Target, a DUF1311 domain-containing protein from Pseudorhodobacter: MDASCIGAASGICMEQPGGFTTQGMSQCTSAETEVWDGHLNRAYKARMAEITPDQKTALREAQRAWIAFRDADCGLQYQMFIDGTMRSNIYTGCMLEMTARRALALRDLGGM

Starting antibody Fv, with VH and VL each numbered sequentially: VH: EVQLVESGGGLVQPGGSLRLSCAASGFPANAYDMNWVRQAPGKGLEWVGQIRRSTKGSTTHYAESVKGRFTISRDDSKNSLYLQMNSLKTEDTAVYYCARSERYHTTNVFYWGQGTTVTVSS VL: DIVMTQTPLSLSVTPGQPASISCKSSQSLLNDDDDTLLNWVLQKPGQSPQRLIYEVSVRDSGVPDRFSGSGSGTDFTLKISRVEAEDVGVYYCMQSLNLLTFGQGTKLEIK

Predicted complex (target, then binder):
């Protein structure tokens, strides 16, 4: 599983009845984000189980910083979008991309 | 910016009903677990209940003190959540807050609204 | 249900002096990822609650470094190294491991 998989599940979801509406696209994107959430949390847990106490501290600090950045960046995109009907899609798309790429980064950290 | 604005509070008699609203801004409300928390006059904070995010089935959970009387719902088109309060008692008198929980378990980022006051009195 | 017990319930402190608030949980607040989900919340007079500290010791954005949290297992402490007039209010510990549960609150006043 790599970056080319990002958006694949939501794309299949959007092909279902109601999936291509504004709300349907947001729900599909959020559903894929939940899958990447699971991958992220599993990668984080696996890493924490195998690293030194100093490395655990560094990873925890990095993850806290990443969460703060994700919230600020996705919140910024939401605030900058002037068409209210697409604001949720902008936000959920940002969350999908940020979450999926973080999950892959933490998994790749485990391969070292 | 994340903002939560509660409304709908007021004076109601025991046994009455009231519906509170929480308007969310800066994020889609159905993407997060959302809570109601209350504070009776001169008392501490008390969790009332939660509605889970839509990808977790929007299931609802309640404190024992309100179970069966209070119902949490969400209207995604208005980006708002609601607390329907039935069979109100004087001990339900409180300021009611809505609050956003974080969806990632590595940290719990928590945002609060300004509160709306409910008074249950004869 | 996870019970949170705070001591003391009231503090009166001379400005510039330290303050310490204890919180005890009825069970461990450690999750599957070795994070301890203990938070400190401050409610200033006439205001909504605001989070000060999460995960035992991590200060929220904008919280002065005179606030520090510590503890492990079921015993936790919030310390203010030098109390200022703006610090008055009610301090709550809150667990977020399983739903939410608050301590009784500790009212901080200035002598």
């Amino acid at each position: 599983m790599d970056a080319s998989c990002i958006g694949a599940a939501s794309g299949i979801c959007m092909e279902q009845p109601g999936g291509f509406t504004t709300q349907g696209m947001s729900q599909c994107t959020s559903a894929e984000t939940e899958v990447w959430d699971g991958h992220l949390n599993r990668a984080y847990k696996a890493r924490m189980a195998e690293i030194t106490p100093d490395q655990k501290t560094a990873l925890r600090e990095a993850q806290r910083a990443w969460i703060a950045f994700r919230d600020a960046d996705c919140g910024l995109q939401y605030q900058m979008f002037i068409d209210g009907t697409m604001r949720s899609n902008i936000y959920t798309g940002c969350m999908l991309e940020m979450t999926a790429r973080r999950a892959l980064a933490l998994r790749d950290l485990g391969g070292m | 910016e994340v903002q939560l604005v509660e409304s709908g509070g007021g004076l109601v008699q025991p046994g009455g009903s009231l519906r509170l609203s929480c308007a969310a801004s800066g994020f889609p409300a159905n993407a997060y677990d959302m809570n109601w928390v209350r504070q009776a006059p001169g008392k501490g904070l008390e969790w009332v209940g939660q509605i889970r995010r839509s990808t977790k089935g929007s299931t609802t959970h309640y404190a024992e003190s309100v179970k069966g009387r209070f119902t949490i719902s969400r209207d995604d088109s208005k980006n708002s959540l609601y607390l329907q309060m039935n069979s109100l008692k004087t001990e339900d008198t409180a300021v009611y807050y809505c609050a956003r929980s974080e969806r990632y378990h590595t940290t719990n980022v928590f945002y609060w609204g300004q509160g709306t006051t409910v008074t249950v009195s004869s | 249900d996870i019970v949170m017990t705070q001591t003391p319930l009231s503090l009166s402190v001379t400005p510039g002096q330290p303050a310490s608030i204890s919180c005890k949980s009825s069970q461990s607040l450690l999750n599957d990822d070795d994070d301890t989900l203990l938070n400190w919340v401050l409610q200033k007079p006439g205001q909504s609650p605001q989070r000060l500290i999460y995960e035992v010791s991590v200060r929220d954005s904008g919280v002065p470094d005179r606030f520090s949290g510590s503890g492990s297992g079921t015993d936790f402490t919030l310390k203010i190294s030098r109390v200022e007039a703006e610090d008055v209010g009610v301090y709550y510990c809150m667990q977020s491991l399983n739903l939410l549960t608050f301590g009784q609150g500790t009212k901080l006043e200035i002598k």

All structures and binding changes here are computed predictions, not experimental observations.

## Trial 1: VH 28 and 106

Following VH Pro28 to Ala and VH Thr106 to Val, predicted affinity is maintained relative to the start. In CDR-H1, Ala28 rests against target Ser88 and Tyr91 as proline did. In CDR-H3, Val106 keeps target Tyr44 and adds Leu40 and Asn41. Losses elsewhere, including the VH Arg103 salt bridge to target Asp37, may offset this. The starting design remains the current lead.

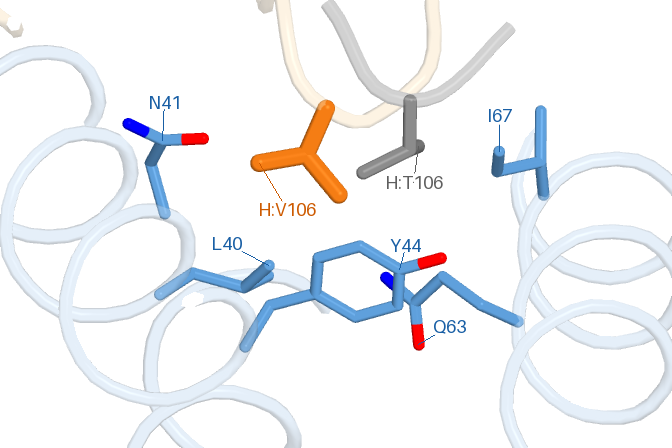
VH Thr106 to Val, with the old side chain gray, the new one orange, and target Leu40, Asn41 and Tyr44 blue. Each close-up shows one of several predicted models, with close polar atoms joined by dashes; a bond that most other predictions lack is treated as absent in the text.

## Trial 2: VH 103 and VL 58

For predicted binding, VH Arg103 to Phe with VL Val58 to Ile is beneficial. The CDR-H3 arginine gives up salt bridges to target Glu34 and Asp37, and phenylalanine finds no stable partner. In CDR-L2, position 58 moves from target Arg64 to Arg60. New contacts from VL Asp33 and Asp35 to target Lys45, and from VH Ser54 to target Gln27, may explain the gain. Both substitutions are carried forward.

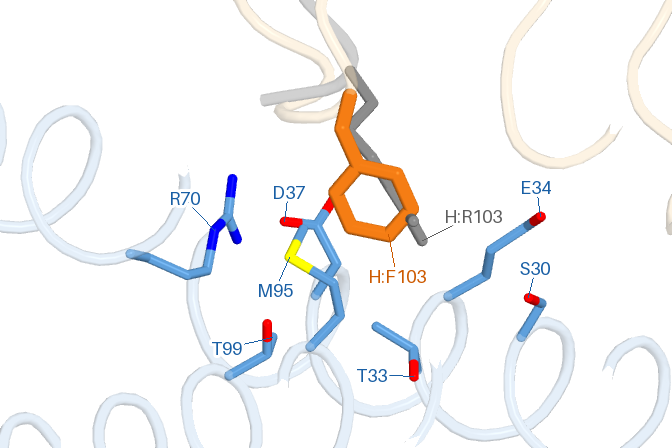
VH Arg103 to Phe, near target Glu34 and Asp37.

## Trial 3: VH 32 and 103

Here VH Tyr32 to Arg and VH Phe103 to Tyr are examined. Predicted binding is greatly diminished. In the current lead, Tyr32 of CDR-H1 packs against and hydrogen-bonds to target Tyr91. The variant cannot be placed reliably, so loss of that aromatic pairing is only a possible cause. Neither substitution is kept.

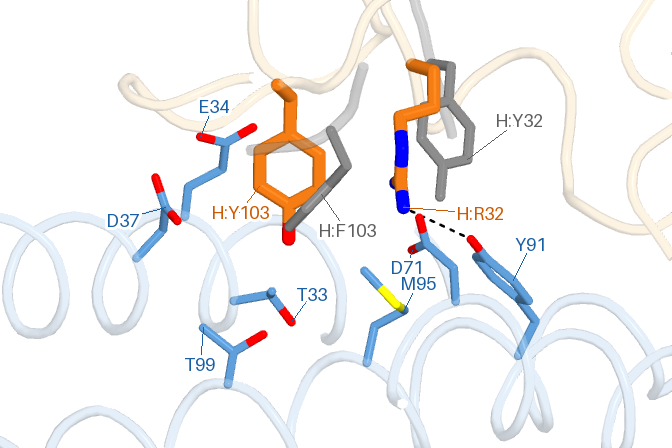
VH Phe103 to Tyr and Tyr32 to Arg, with target Glu34, Asp37 and Tyr91.

## Trial 4: VH 32 and VL 35

With VH Tyr32 to Arg and VL Asp35 to Ser, interaction with the target is predicted to be disfavoured. The pair removes a ring that meets target Tyr91 and the CDR-L1 charge that pairs with target Lys45. Either could matter, but the new pose is too uncertain to interpret. The current lead stands.

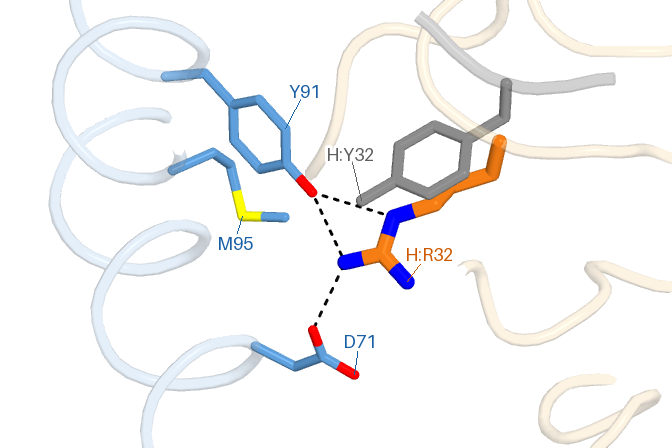
VH Tyr32 to Arg, near target Asp71, Tyr91 and Met95.

## Trial 5: VH 32 and VL 33

Following VH Tyr32 to Ser and VL Asp33 to Asn, computed affinity decreases against the current lead. Ser32 loses hold of target Tyr91. Asn33 exchanges a salt bridge to target Arg42 and a backbone hydrogen bond to Lys45 for contacts with Asn41 and Tyr44. The pose shifts and VL Asp35 also loses its salt bridge, so the cost may be spread across both chains. The pair is dropped.

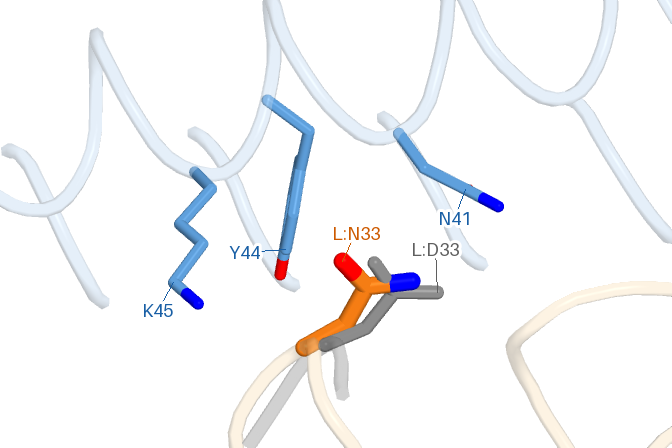
VL Asp33 to Asn beside target Asn41, Tyr44 and Lys45, with the old binder overlaid on the new pose.

## Trial 6: VH 28 and 32

For modelled binding, VH Pro28 to Ser with VH Tyr32 to Ser is detrimental. Ser28 gains a hydrogen bond to target Ser88 but loses Tyr78, and Ser32 again fails to engage target Tyr91. Every variant lacking VH Tyr32 has fared worse, suggesting that its ring matters, although it is never changed alone. Neither substitution is kept.

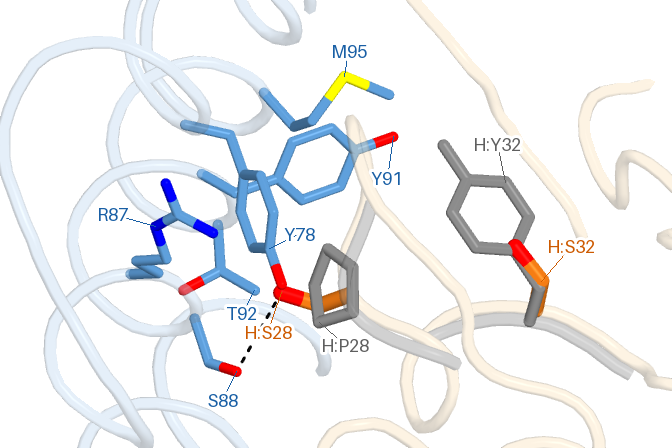
VH Pro28 to Ser and Tyr32 to Ser, with target Tyr78, Ser88 and Tyr91.

## Trial 7: VH 53 and 54

This trial examines VH Arg53 to Asn and VH Ser54 to Tyr in CDR-H2. Predicted binding is diminished. Arg53 forms a salt bridge with target Glu34, which the shorter, neutral asparagine only grazes. Tyr54 keeps target Gln27 and adds Gln23, apparently too little compensation. The current lead is unchanged.

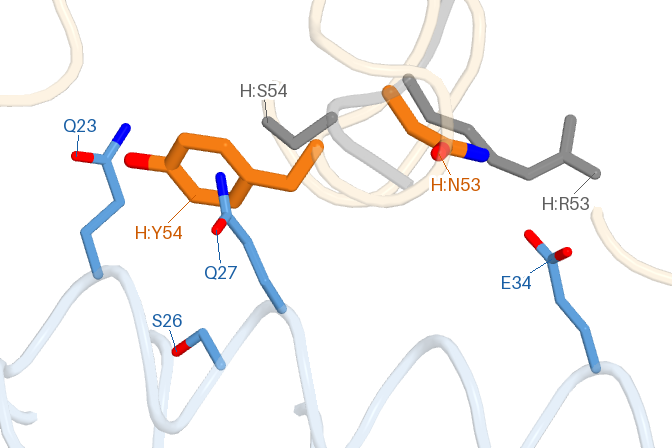
VH Ser54 to Tyr and Arg53 to Asn, with target Gln23, Gln27 and Glu34.

## Trial 8: VH 100 and 104

With VH Arg100 to Tyr and VH Tyr104 to Leu, the modelled interaction is disfavoured. In the current lead's CDR-H3, Arg100 brushes target Asp71 and Tyr91, while Tyr104 lies against target Asp37. The variant has no dependable pose, leaving the cause unresolved, and is set aside.

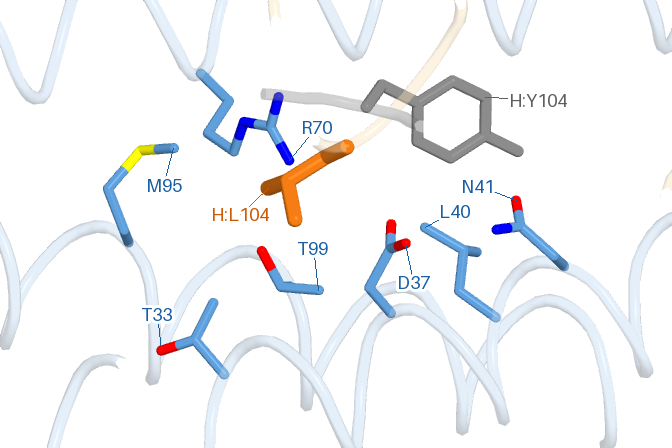
VH Tyr104 to Leu, near target Thr33, Asp37 and Met95.

## Trial 9: VL 35 and 58

Following VL Asp35 to Glu and VL Ile58 to Leu, predicted affinity decreases. Glu35 retains the charge and still touches target Lys45, but trades the salt bridge for a hydrogen bond to target Asn41. Leu58 only skims target Arg60, where isoleucine packed. Side-chain length and branching may therefore matter even in conservative substitutions. Neither is kept.

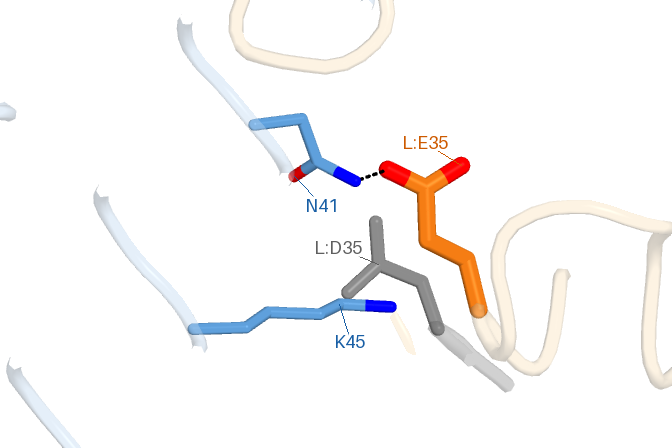
VL Asp35 to Glu, beside target Asn41 and Lys45.

## Trial 10: VH 28 and 110

For computed binding, VH Pro28 to Ala with VH Phe110 to Leu is beneficial. Ala28 keeps target Ser88 and Tyr91 but loses Tyr78, and position 110 in CDR-H3 has no lasting target contact before or after. The contacts do not explain the gain. Both substitutions enter the current lead.

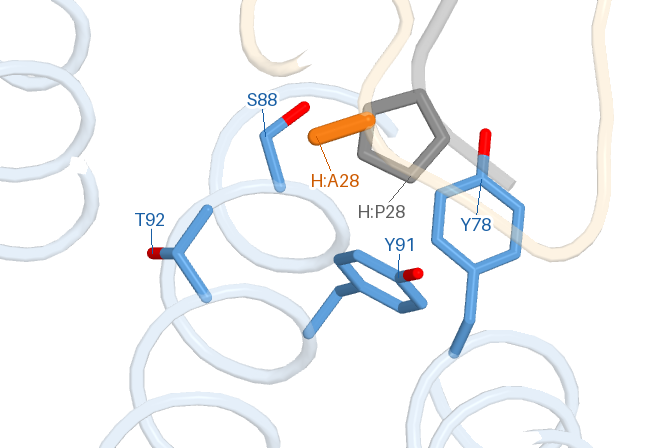
VH Pro28 to Ala, near target Tyr78, Ser88 and Tyr91.

## Trial 11: VH 54 and 103

Here VH Ser54 to Asn and VH Phe103 to Lys are examined. Predicted binding is essentially unaffected. Asn54 adds a backbone hydrogen bond to the existing packing on target Gln27. Phe103 now lies against target Glu34, and lysine keeps that contact while adding a salt bridge. The cost of stripping water from these polar groups may cancel their new bonds. The current lead stays.

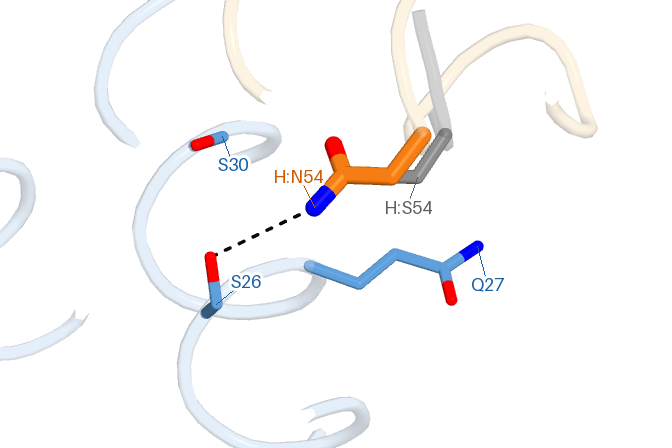
VH Ser54 to Asn, beside target Ser26, Gln27 and Ser30.

## Trial 12: VH 30 and 106

With VH Asn30 to Ser and VH Thr106 to Phe, interaction is predicted to be favoured. Thr106 meets only target Leu40 in the current lead, whereas Phe106 spans Leu40, Asn41, Tyr44, Gln63 and Ile67. Neighbouring VH His105 gains packing and a hydrogen bond with target Asp37, while Ser30 loses a faint contact with target Ser26. The ring filling a partly hydrophobic patch between helices is the likelier cause, though it is not isolated. Both substitutions are carried forward.

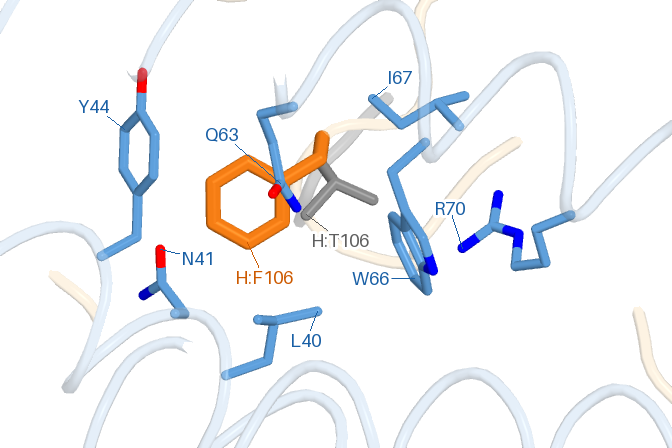
VH Thr106 to Phe, among target Leu40, Asn41, Tyr44, Gln63 and Ile67.

## Trial 13: VH 31 and 106

Following VH Ala31 to Val and VH Phe106 to Gly, expected affinity decreases. Val31 in CDR-H1 packs against target Tyr91, where alanine only grazed Ser30 and Thr92. Glycine, lacking a side chain, gives up all of the phenylalanine's packing, which probably outweighs that addition. The pair is dropped.

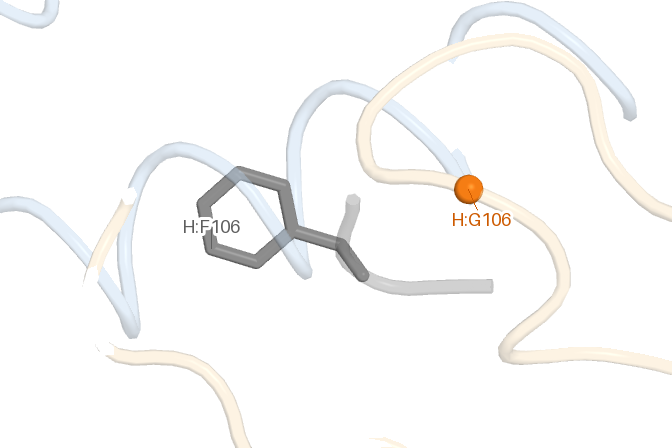
VH Phe106 to Gly, with the old binder overlaid on the new pose and no target residue near enough to draw.

## Trial 14: VH 106 and 107

For predicted binding, VH Phe106 to Gly with VH Thr107 to Ile is strongly detrimental. Ile107 firms up a marginal contact with target Ile67, but Gly106 again vacates the patch. VH His105 also loses hydrogen bonds to target Asp37 and Asn41, which may explain the steeper fall. The current lead stands.

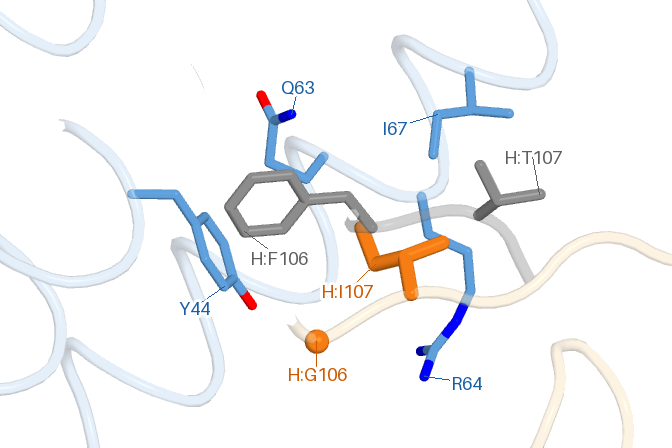
VH Phe106 to Gly and Thr107 to Ile near target Tyr44, Gln63 and Ile67, with the old binder overlaid on the new pose.

## Trial 15: VH 31 and 105

This trial examines VH Ala31 to Val and VH His105 to Ser. Modelled binding is diminished. Val31 again reaches target Tyr91. Ser105 preserves hydrogen bonding to target Asp37 but loses the packing there and the hydrogen bond to Asn41, a residue VH Phe106 also stops touching. Histidine's larger polar ring plausibly bridges these helical neighbours better. Neither substitution is kept.

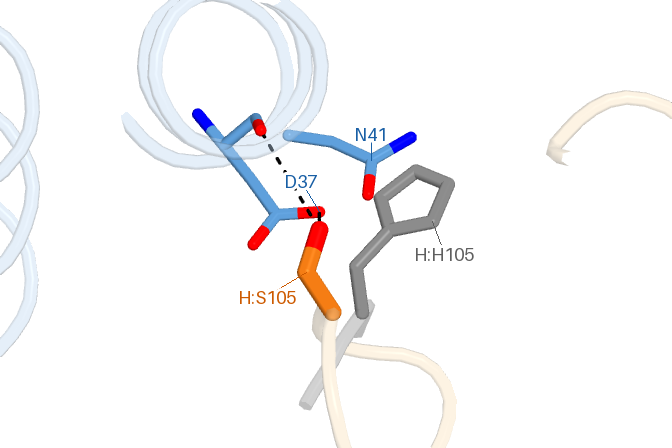
VH His105 to Ser, beside target Asp37 and Asn41.

## Trial 16: VH 100 and 104

With VH Arg100 to Tyr and VH Tyr104 to Asn, the computed interaction is strongly disfavoured. In the current lead, Tyr104 covers target Thr33, Glu34, Asp37 and Met95, while Arg100 scarcely reaches target Tyr91. Losing the broad ring could explain both this result and trial 8, but both variants also carry VH Tyr100 and neither has a trustworthy pose. The pair is dropped.

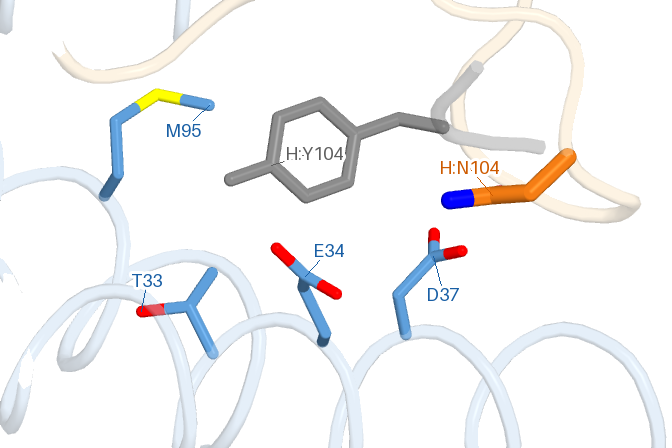
VH Tyr104 to Asn near target Thr33, Glu34, Asp37 and Met95, with the variant overlaid on the earlier pose.

## Final design

The best design overall comes from trial 12: VH: EVQLVESGGGLVQPGGSLRLSCAASGFAASAYDMNWVRQAPGKGLEWVGQIRRSTKGSTTHYAESVKGRFTISRDDSKNSLYLQMNSLKTEDTAVYYCARSEFYHFTNVLYWGQGTTVTVSS VL: DIVMTQTPLSLSVTPGQPASISCKSSQSLLNDDDDTLLNWVLQKPGQSPQRLIYEVSIRDSGVPDRFSGSGSGTDFTLKISRVEAEDVGVYYCMQSLNLLTFGQGTKLEIK

It carries VH Pro28 to Ala, Asn30 to Ser, Arg103 to Phe, Thr106 to Phe and Phe110 to Leu, plus VL Val58 to Ile. Its predicted binding is far better than the start's, with moderate confidence in the modelled interface.

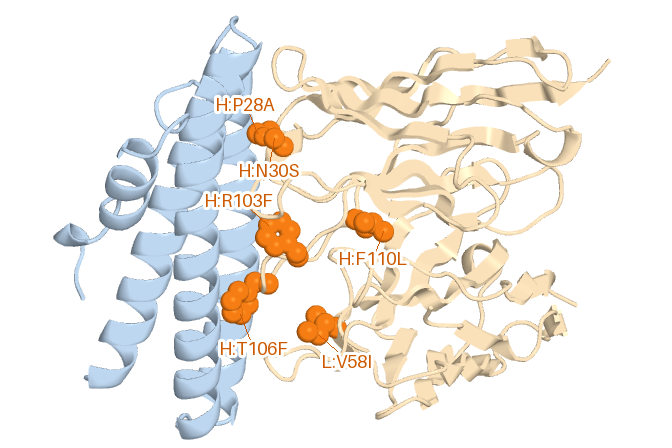
The final complex, with the target pale blue, the binder pale orange and side chains that differ from the start as orange spheres.

## What the target wants

The predictions favour a run of rings in CDR-H3: VH Tyr104 across target Thr33, Glu34, Asp37 and Met95, VH His105 hydrogen-bonding to target Asp37 and Asn41, and VH Phe106 on the patch around target Leu40, Tyr44 and Ile67. Target Tyr91 is best served by aromatic VH Phe27 and Tyr32, with small VH Ala28 alongside. The favoured charge pairs are VH Arg53 with target Glu34 and VL Asp35 with target Lys45, supported by a backbone hydrogen bond from VL Asp33. A positive charge at VH 103 appears dispensable.

The predictions argue against shrinking VH 104 to 106, replacing VH Tyr32 with Ser or Arg, or disturbing those salt bridges, even by Asp to Glu. Because the substitutions come in pairs, each single-position preference remains an inference.